A minibinder against a TusE/DsrC/DsvC family sulfur relay protein

The target is a gammaproteobacterial member of the TusE/DsrC/DsvC family of sulfur relay proteins. The site is a loop, the helices on either side of it, and a helical stretch near the C-terminus.

The target sequence, possibly one domain of the protein: MHSSSAQQLHQQPVTPLFDEDGFLIDPEHWTPELAGQLAEAADIARLTDAHWQIINFLRERHLRCGAMPPMRIICRQLGTDRDAVKGLFGGCLQLWRIAGLPDPGEEARTYMD

The starting binder, 94 residues long: GVKVEDFGSDIPPEGHPYFEFFKRAKEEAKKAKTAKEKAEVFLRNARKASKEGRKYLAVTLLGIAEIFAREMSEEDRKKFEEKVEEFIKKFKNQ

All structures and binding outcomes described here are computed, not measured.

The target's loop runs from Gly66 to Pro70 and is largely nonpolar. Before it lie Arg61, Leu63, Arg64 and Cys65, after it Arg72, Ile73, Arg76 and Gln77, and near the C-terminus Glu107, Ala108 and Tyr111. The binder lays its third helix across this surface, with its fourth helix beside Arg64 and Cys65. Its N-terminal loop and first helix reach the side bearing Arg72 and Tyr111. Each mutant is made from the current lead and compared with it, beginning with the starting design.

The first mutant is I67F, in the binder's third helix, where Ile67 rests against the target's Arg76 and Gln77. Binding to the target under I67F is predicted to be impaired. The mutant cannot be placed on the target with confidence, so there are no new contacts to read. A rigid ring may be too bulky here, and Ile67 stays.

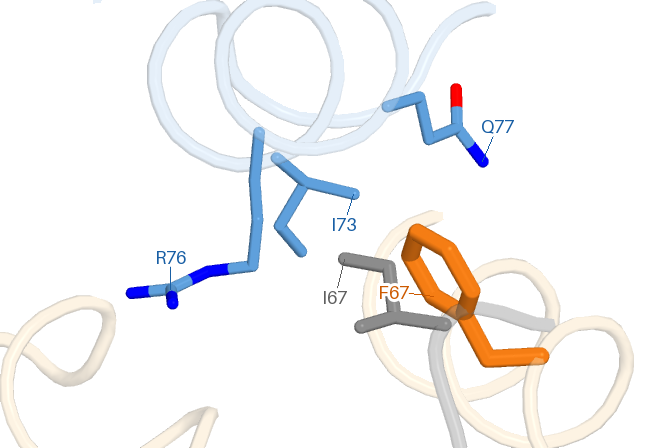
I67F beside the target's Ile73, Arg76 and Gln77, with the old side chain gray, the new one orange and target residues blue. In every panel, a dashed line is a polar contact in that particular model; only those that persist from model to model count as bonds in the text.

Next is I11L+G63S. Ile11, in the binder's N-terminal loop, has no lasting contact with the target, while Gly63, in the third helix, only grazes the target's Arg61, Ile73 and Gln77. Once these swaps are introduced, the predicted interaction strengthens. Ser63 hydrogen-bonds to Arg61 and sits against the target's Pro69. Leu11 makes no lasting contact either, and the binder's Tyr56 slips off the target's Glu107. A small hydroxyl filling the space left by glycine is an attractive explanation, but the swaps are not tested apart. Both go forward in the new lead.

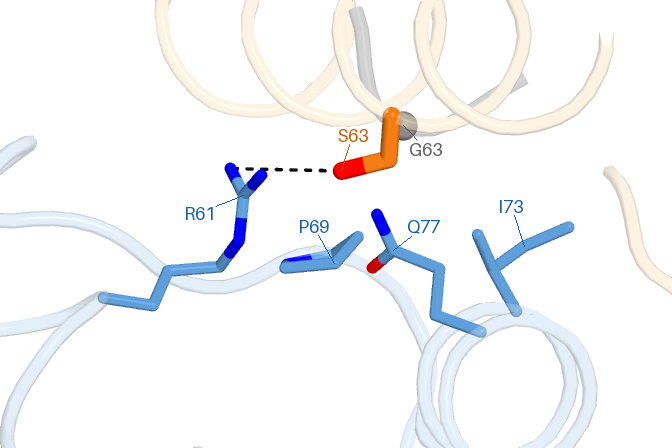
G63S with the target's Arg61, Pro69, Ile73 and Gln77.

P12F changes a proline in the binder's N-terminal loop that leans on the target's Tyr111. Predicted affinity improves with this swap. Phe12 keeps the same partner, probably offering the tyrosine ring a broader surface. The binder's loop also resettles: Leu11 reaches the target's Pro70, Asp6 trades a backbone hydrogen bond to Arg76 for a salt bridge and side-chain contact, Phe7 leaves Arg76, and Asp10 lies less closely against Arg72. The gain could come from the ring, the resettling or both. Phe12 joins the lead.

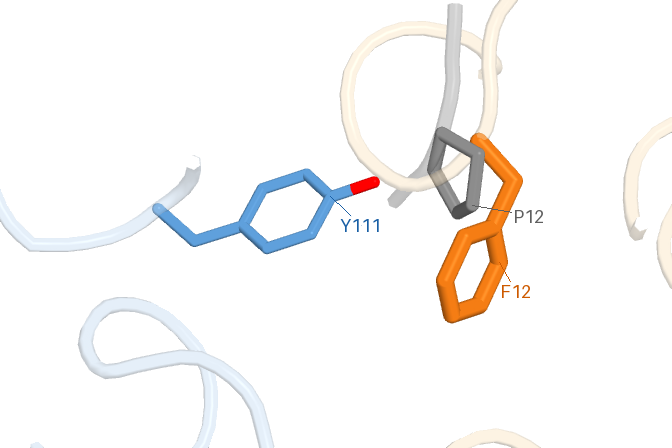
P12F with the target's Tyr111.

In the binder's fourth helix, I88M replaces an isoleucine that touches the target's Arg64 and Cys65. Binding under I88M is modelled as improved. Met88 keeps those neighbors and extends to Arg61. Elsewhere the binder's Tyr18 gains contact with Glu107, and its Lys92 loses contact with Arg64. Arginine has a sizeable hydrocarbon stem, and a long, flexible, nonpolar side chain is probably well suited to lying along it. The lead now carries I11L+P12F+G63S+I88M.

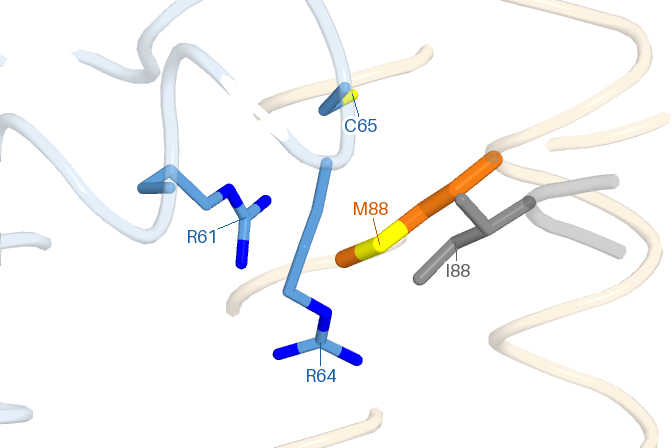
I88M with the target's Arg61, Arg64 and Cys65.

V59N alters the third-helix valine that nestles against Ala67, Met68 and Pro69 of the target's loop. With V59N in place, the computed interaction weakens sharply. Asn59 retains those contacts and adds hydrogen bonds to Arg61 and the backbone of Ala67 and Met68, while the binder's Glu66 gains a salt bridge to Arg64. On paper that is a richer interface. The likely trouble is that the new bonds repay neither the cost of stripping water from an amide nor the loss of valine's compact shape. Val59 stays.

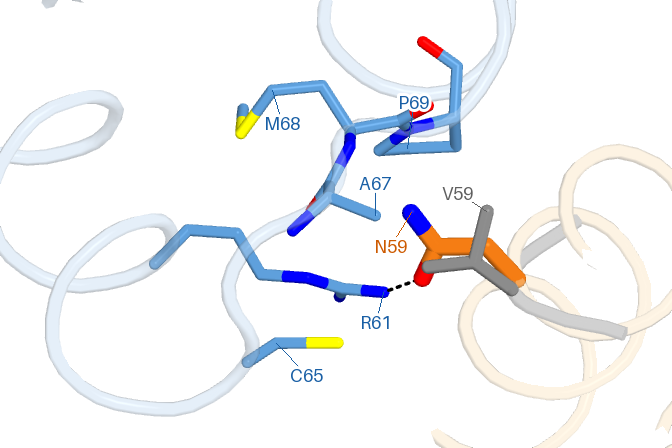
V59N with the target's Arg61, Cys65, Ala67, Met68 and Pro69.

S9E falls in the binder's N-terminal loop, at a serine with no lasting target contact in the current lead. Expected affinity is essentially unaltered. Glu9 finds no partner either, which suggests that an added negative charge does little unless it is held near one of the target's arginines. The lead keeps Ser9.

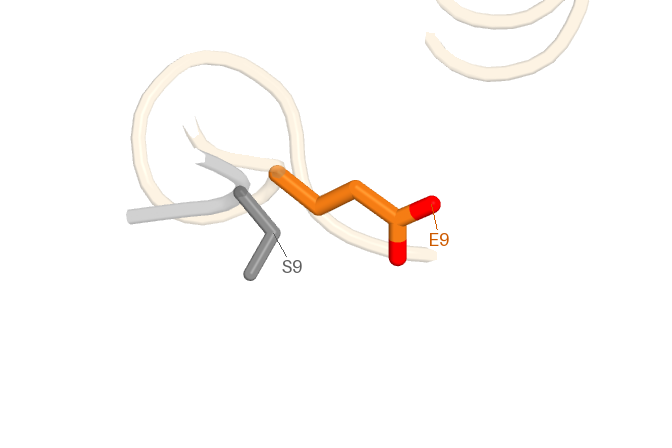
S9E, with no target residue near enough to be drawn.

S63F returns to the binder's Ser63, which hydrogen-bonds to the target's Arg61 and touches Pro69. Binding under S63F is predicted to be severely impaired. The ring touches Arg61, Met68, Pro69, Ile73 and Gln77, and the binder's Ile64 meets Ile73, but the serine's hydrogen bond is gone. I read this as crowding: a large group in a space suited to a small one can touch many residues while spoiling the fit. Ser63 is retained.

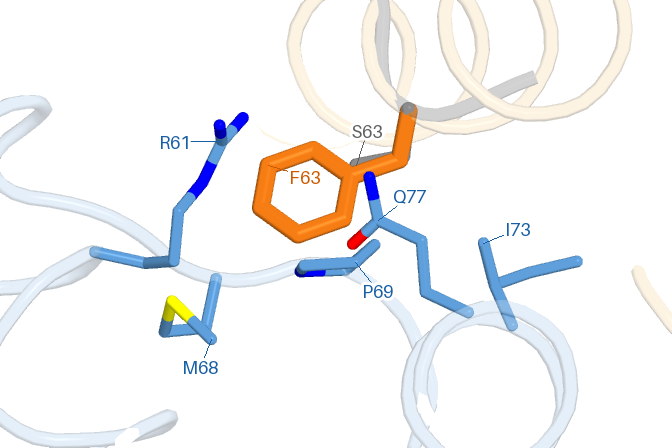
S63F with the target's Arg61, Met68, Pro69, Ile73 and Gln77.

L11M changes the binder's Leu11, which by now lies against the target's Pro70 and Ile73 and makes a backbone hydrogen bond to Tyr111. Once L11M is introduced, the modelled interaction weakens. Met11 holds only Ile73, which the binder's Ile64 also picks up. Leucine's branched end may seat this part of the loop better than a floppy, straight chain does. The lead keeps Leu11.

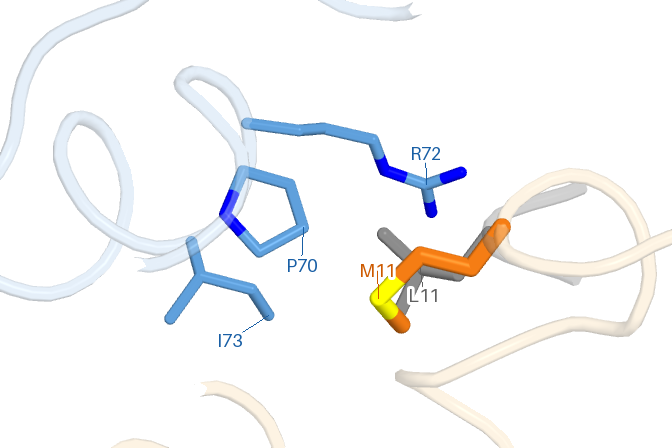
L11M with the target's Pro70, Arg72 and Ile73.

R54K+V59N combines a swap at Arg54, a binder loop residue with no lasting target contact, with one at Val59, which meets the target's Ala67, Met68 and Pro69. Predicted affinity is badly compromised. Lys54 also stays clear of the target, while Asn59 again bonds to Arg61 and the loop backbone, this time losing Pro69. Since V59N alone does similar damage, it is the probable cause. Neither swap is kept.

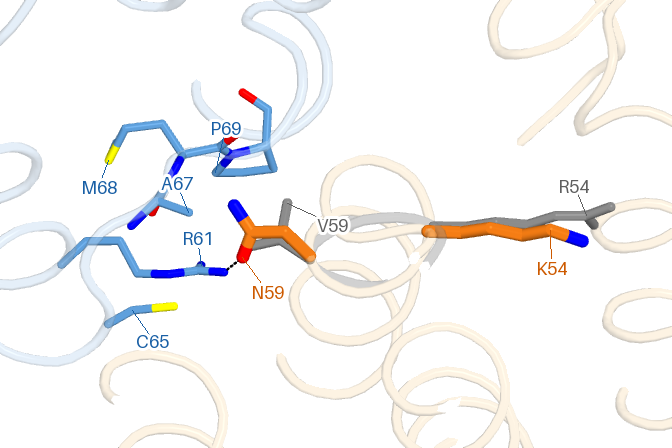
V59N, in the R54K+V59N mutant, with the target's Arg61, Cys65, Ala67, Met68 and Pro69.

V59N+F91L pairs the same valine swap with one in the binder's fourth helix, where Phe91 covers the target's Cys65 and Ala67. Binding is computed to be impaired. Asn59 makes the contacts it made as a single swap, Leu91 merely brushes Cys65, and the binder's His16 settles against Tyr111. The loss is milder than with V59N alone, which the contacts do not readily explain. The lead is unchanged.

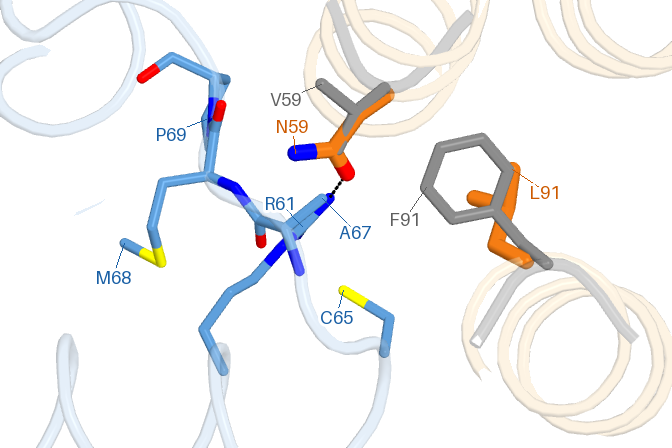
V59N+F91L with the target's Arg61, Cys65, Ala67, Met68 and Pro69.

M88H replaces the binder's methionine that stretches along the target's Arg61, Arg64 and Cys65. With histidine there, the predicted interaction weakens greatly. His88 touches only Cys65, and the binder's Phe91 loses that cysteine. A stiff, polar ring apparently cannot follow the arginine stems as an aliphatic chain can. Met88 remains.

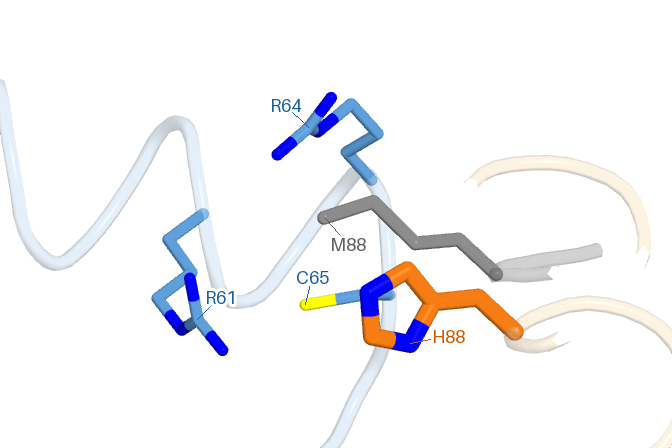
M88H with the target's Arg61, Arg64 and Cys65.

V59L adds a carbon to the binder's side chain facing the target's Ala67, Met68 and Pro69. Expected affinity falls steeply. Leu59 has the same neighbors, but the binder's Phe91 comes away from Cys65 and Ala67 and its Leu11 from Pro70, although His16 gains contact with Tyr111. The longer side chain seems to prop the surfaces apart, so being hydrophobic is not enough here. Val59 stays.

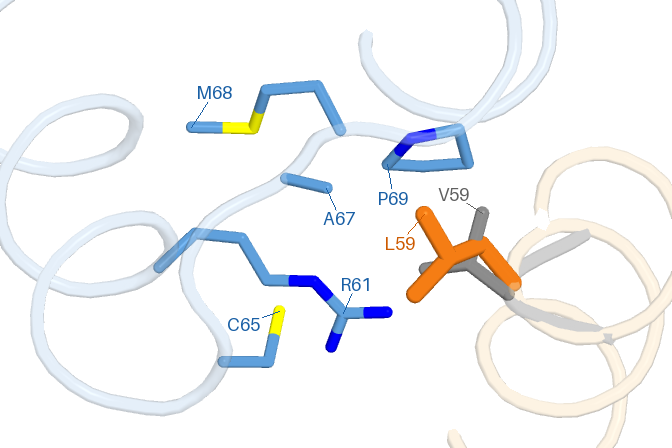
V59L with the target's Arg61, Cys65, Ala67, Met68 and Pro69.

V59N+I67E changes two residues of the binder's third helix: Val59, against the target's loop, and Ile67, against Arg76 and Gln77. Binding under this pair is modelled as heavily impaired. Glu67 forms a salt bridge with Arg76 and a hydrogen bond to Gln77, and Asn59 bonds to Arg61 and the Met68 backbone but leaves Pro69. Among other shifts, the binder's Arg70 loses its bond to the Gln77 backbone and its Met88 loses Arg61. V59N could account for the whole drop, so all we learn of Glu67 is that it offers no rescue. Both swaps are dropped.

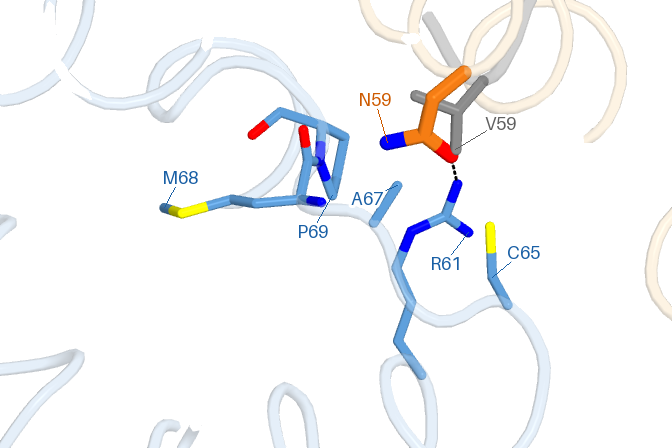
V59N with the target's Arg61, Cys65, Ala67, Met68 and Pro69.

V59T exchanges a methyl of the binder's Val59 for a hydroxyl, next to the target's Ala67, Met68 and Pro69. The predicted interaction persists about unaltered. Thr59 keeps those contacts and hydrogen-bonds to Arg61 and the Ala67 backbone, while the binder's Ser63 gains a bond to Gln77. Threonine shares valine's size and its branch at the beta carbon, which asparagine and leucine lack, so shape appears to matter more than polarity. With no clear gain, the lead keeps valine.

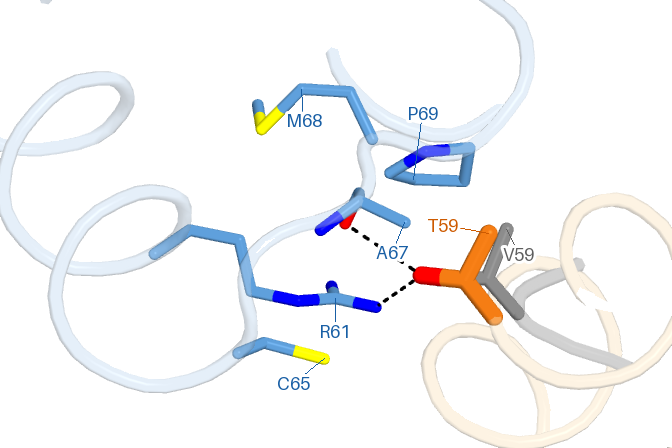
V59T with the target's Arg61, Cys65, Ala67, Met68 and Pro69.

V59W puts an indole where the binder's valine meets the same stretch of target loop. Computed affinity is severely compromised. No reliable bound arrangement emerges, as one might expect if the space accommodates only a small side chain. The swap is discarded.

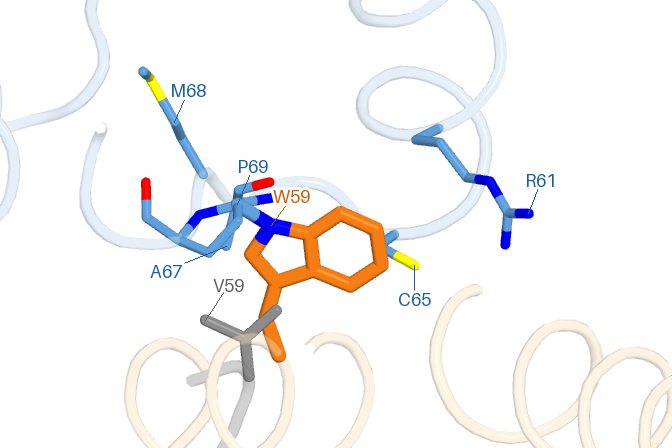
V59W with the target's Arg61, Cys65, Ala67, Met68 and Pro69.

L11Y+F91A alters both flanks of the binder: Leu11, beside the target's Pro70 and Ile73, and Phe91, over Cys65 and Ala67. Binding is predicted to be greatly impaired. Tyr11 keeps leucine's contacts, including the backbone bond to Tyr111, and adds Arg72, whereas Ala91 no longer reaches the target. The binder's Phe7 loses Ile73 as its Ile64 gains it, and its Lys92 leaves Cys65. Removing the Phe91 ring is a plausible cause, but the tyrosine may contribute too. Neither swap is carried forward.

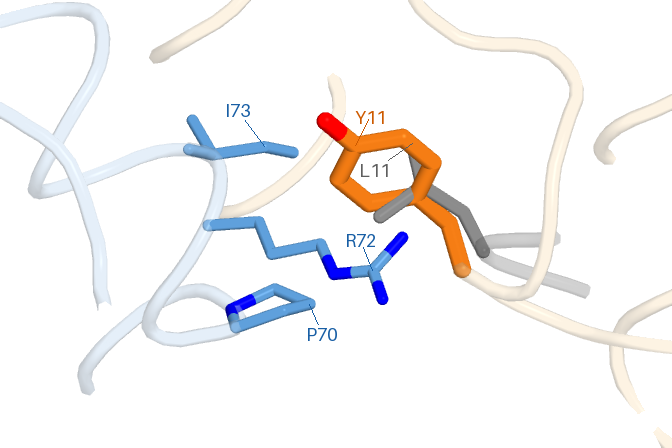
L11Y with the target's Pro70, Arg72 and Ile73.

K83R changes a lysine in the binder's fourth helix that has no lasting target contact. After this swap, the expected interaction stays much the same. Arg83 keeps the charge and is equally uninvolved, and a lost contact between the binder's Tyr18 and the target's Glu107 has no evident cost. The lead keeps Lys83.

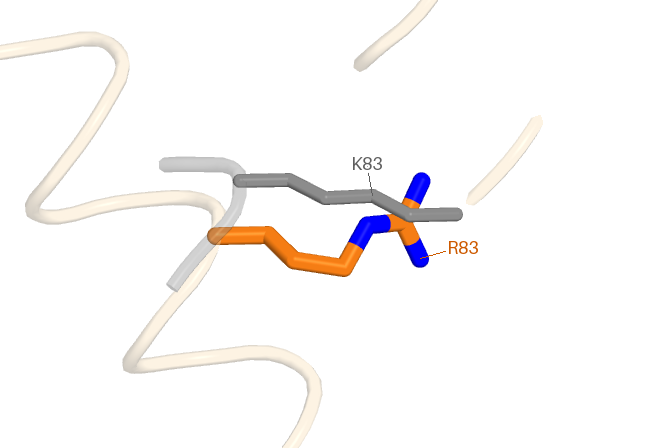
K83R, with no target residue close enough to be shown.

The best design overall is therefore I11L+P12F+G63S+I88M. It is predicted to bind far better than the starting design, and its interface is modelled with confidence.

Its sequence: GVKVEDFGSDLFPEGHPYFEFFKRAKEEAKKAKTAKEKAEVFLRNARKASKEGRKYLAVTLLSIAEIFAREMSEEDRKKFEEKVEEFMKKFKNQ

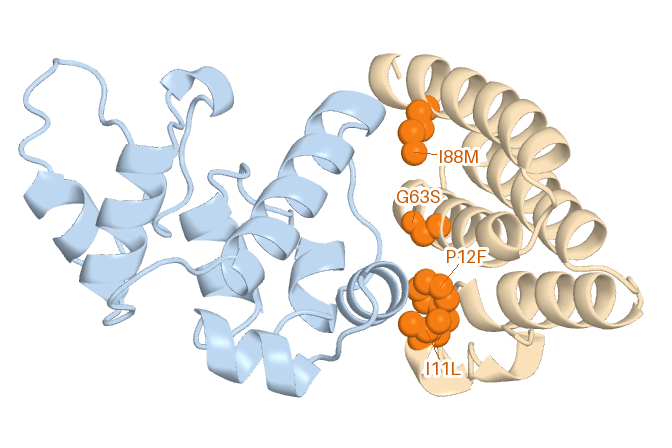
The final complex, with the target pale blue, the binder pale orange and the side chains that differ from the start as orange spheres.

What the predictions favor against this target is a close fit to its Ala67 to Pro70 loop, with small side chains in the middle and larger nonpolar ones on the flanks. Binder position 59 wants a compact, beta-branched residue, valine or threonine. Position 63 suits a serine that can bond to the target's Arg61, and position 67 does better with isoleucine than phenylalanine against Arg76 and Gln77. On one flank, methionine at 88 follows the stems of Arg61 and Arg64, with Phe91 over Cys65 and Ala67, though that ring is never tested alone. On the other, leucine at 11 meets Pro70 and Ile73, and phenylalanine at 12 meets Tyr111.

The model also keeps the binder's Tyr56 across Pro70 and Tyr111, and salt bridges from its Asp10, Glu66 and Glu85 to the target's Arg72, Arg61 and Arg64, respectively, all untested by swaps. The predictions argue against asparagine or anything larger than valine at 59, aromatic rings at 63 and 67, histidine at 88 and methionine at 11. They show little return from swaps that stay clear of the target, or from extra hydrogen bonds bought at the expense of shape.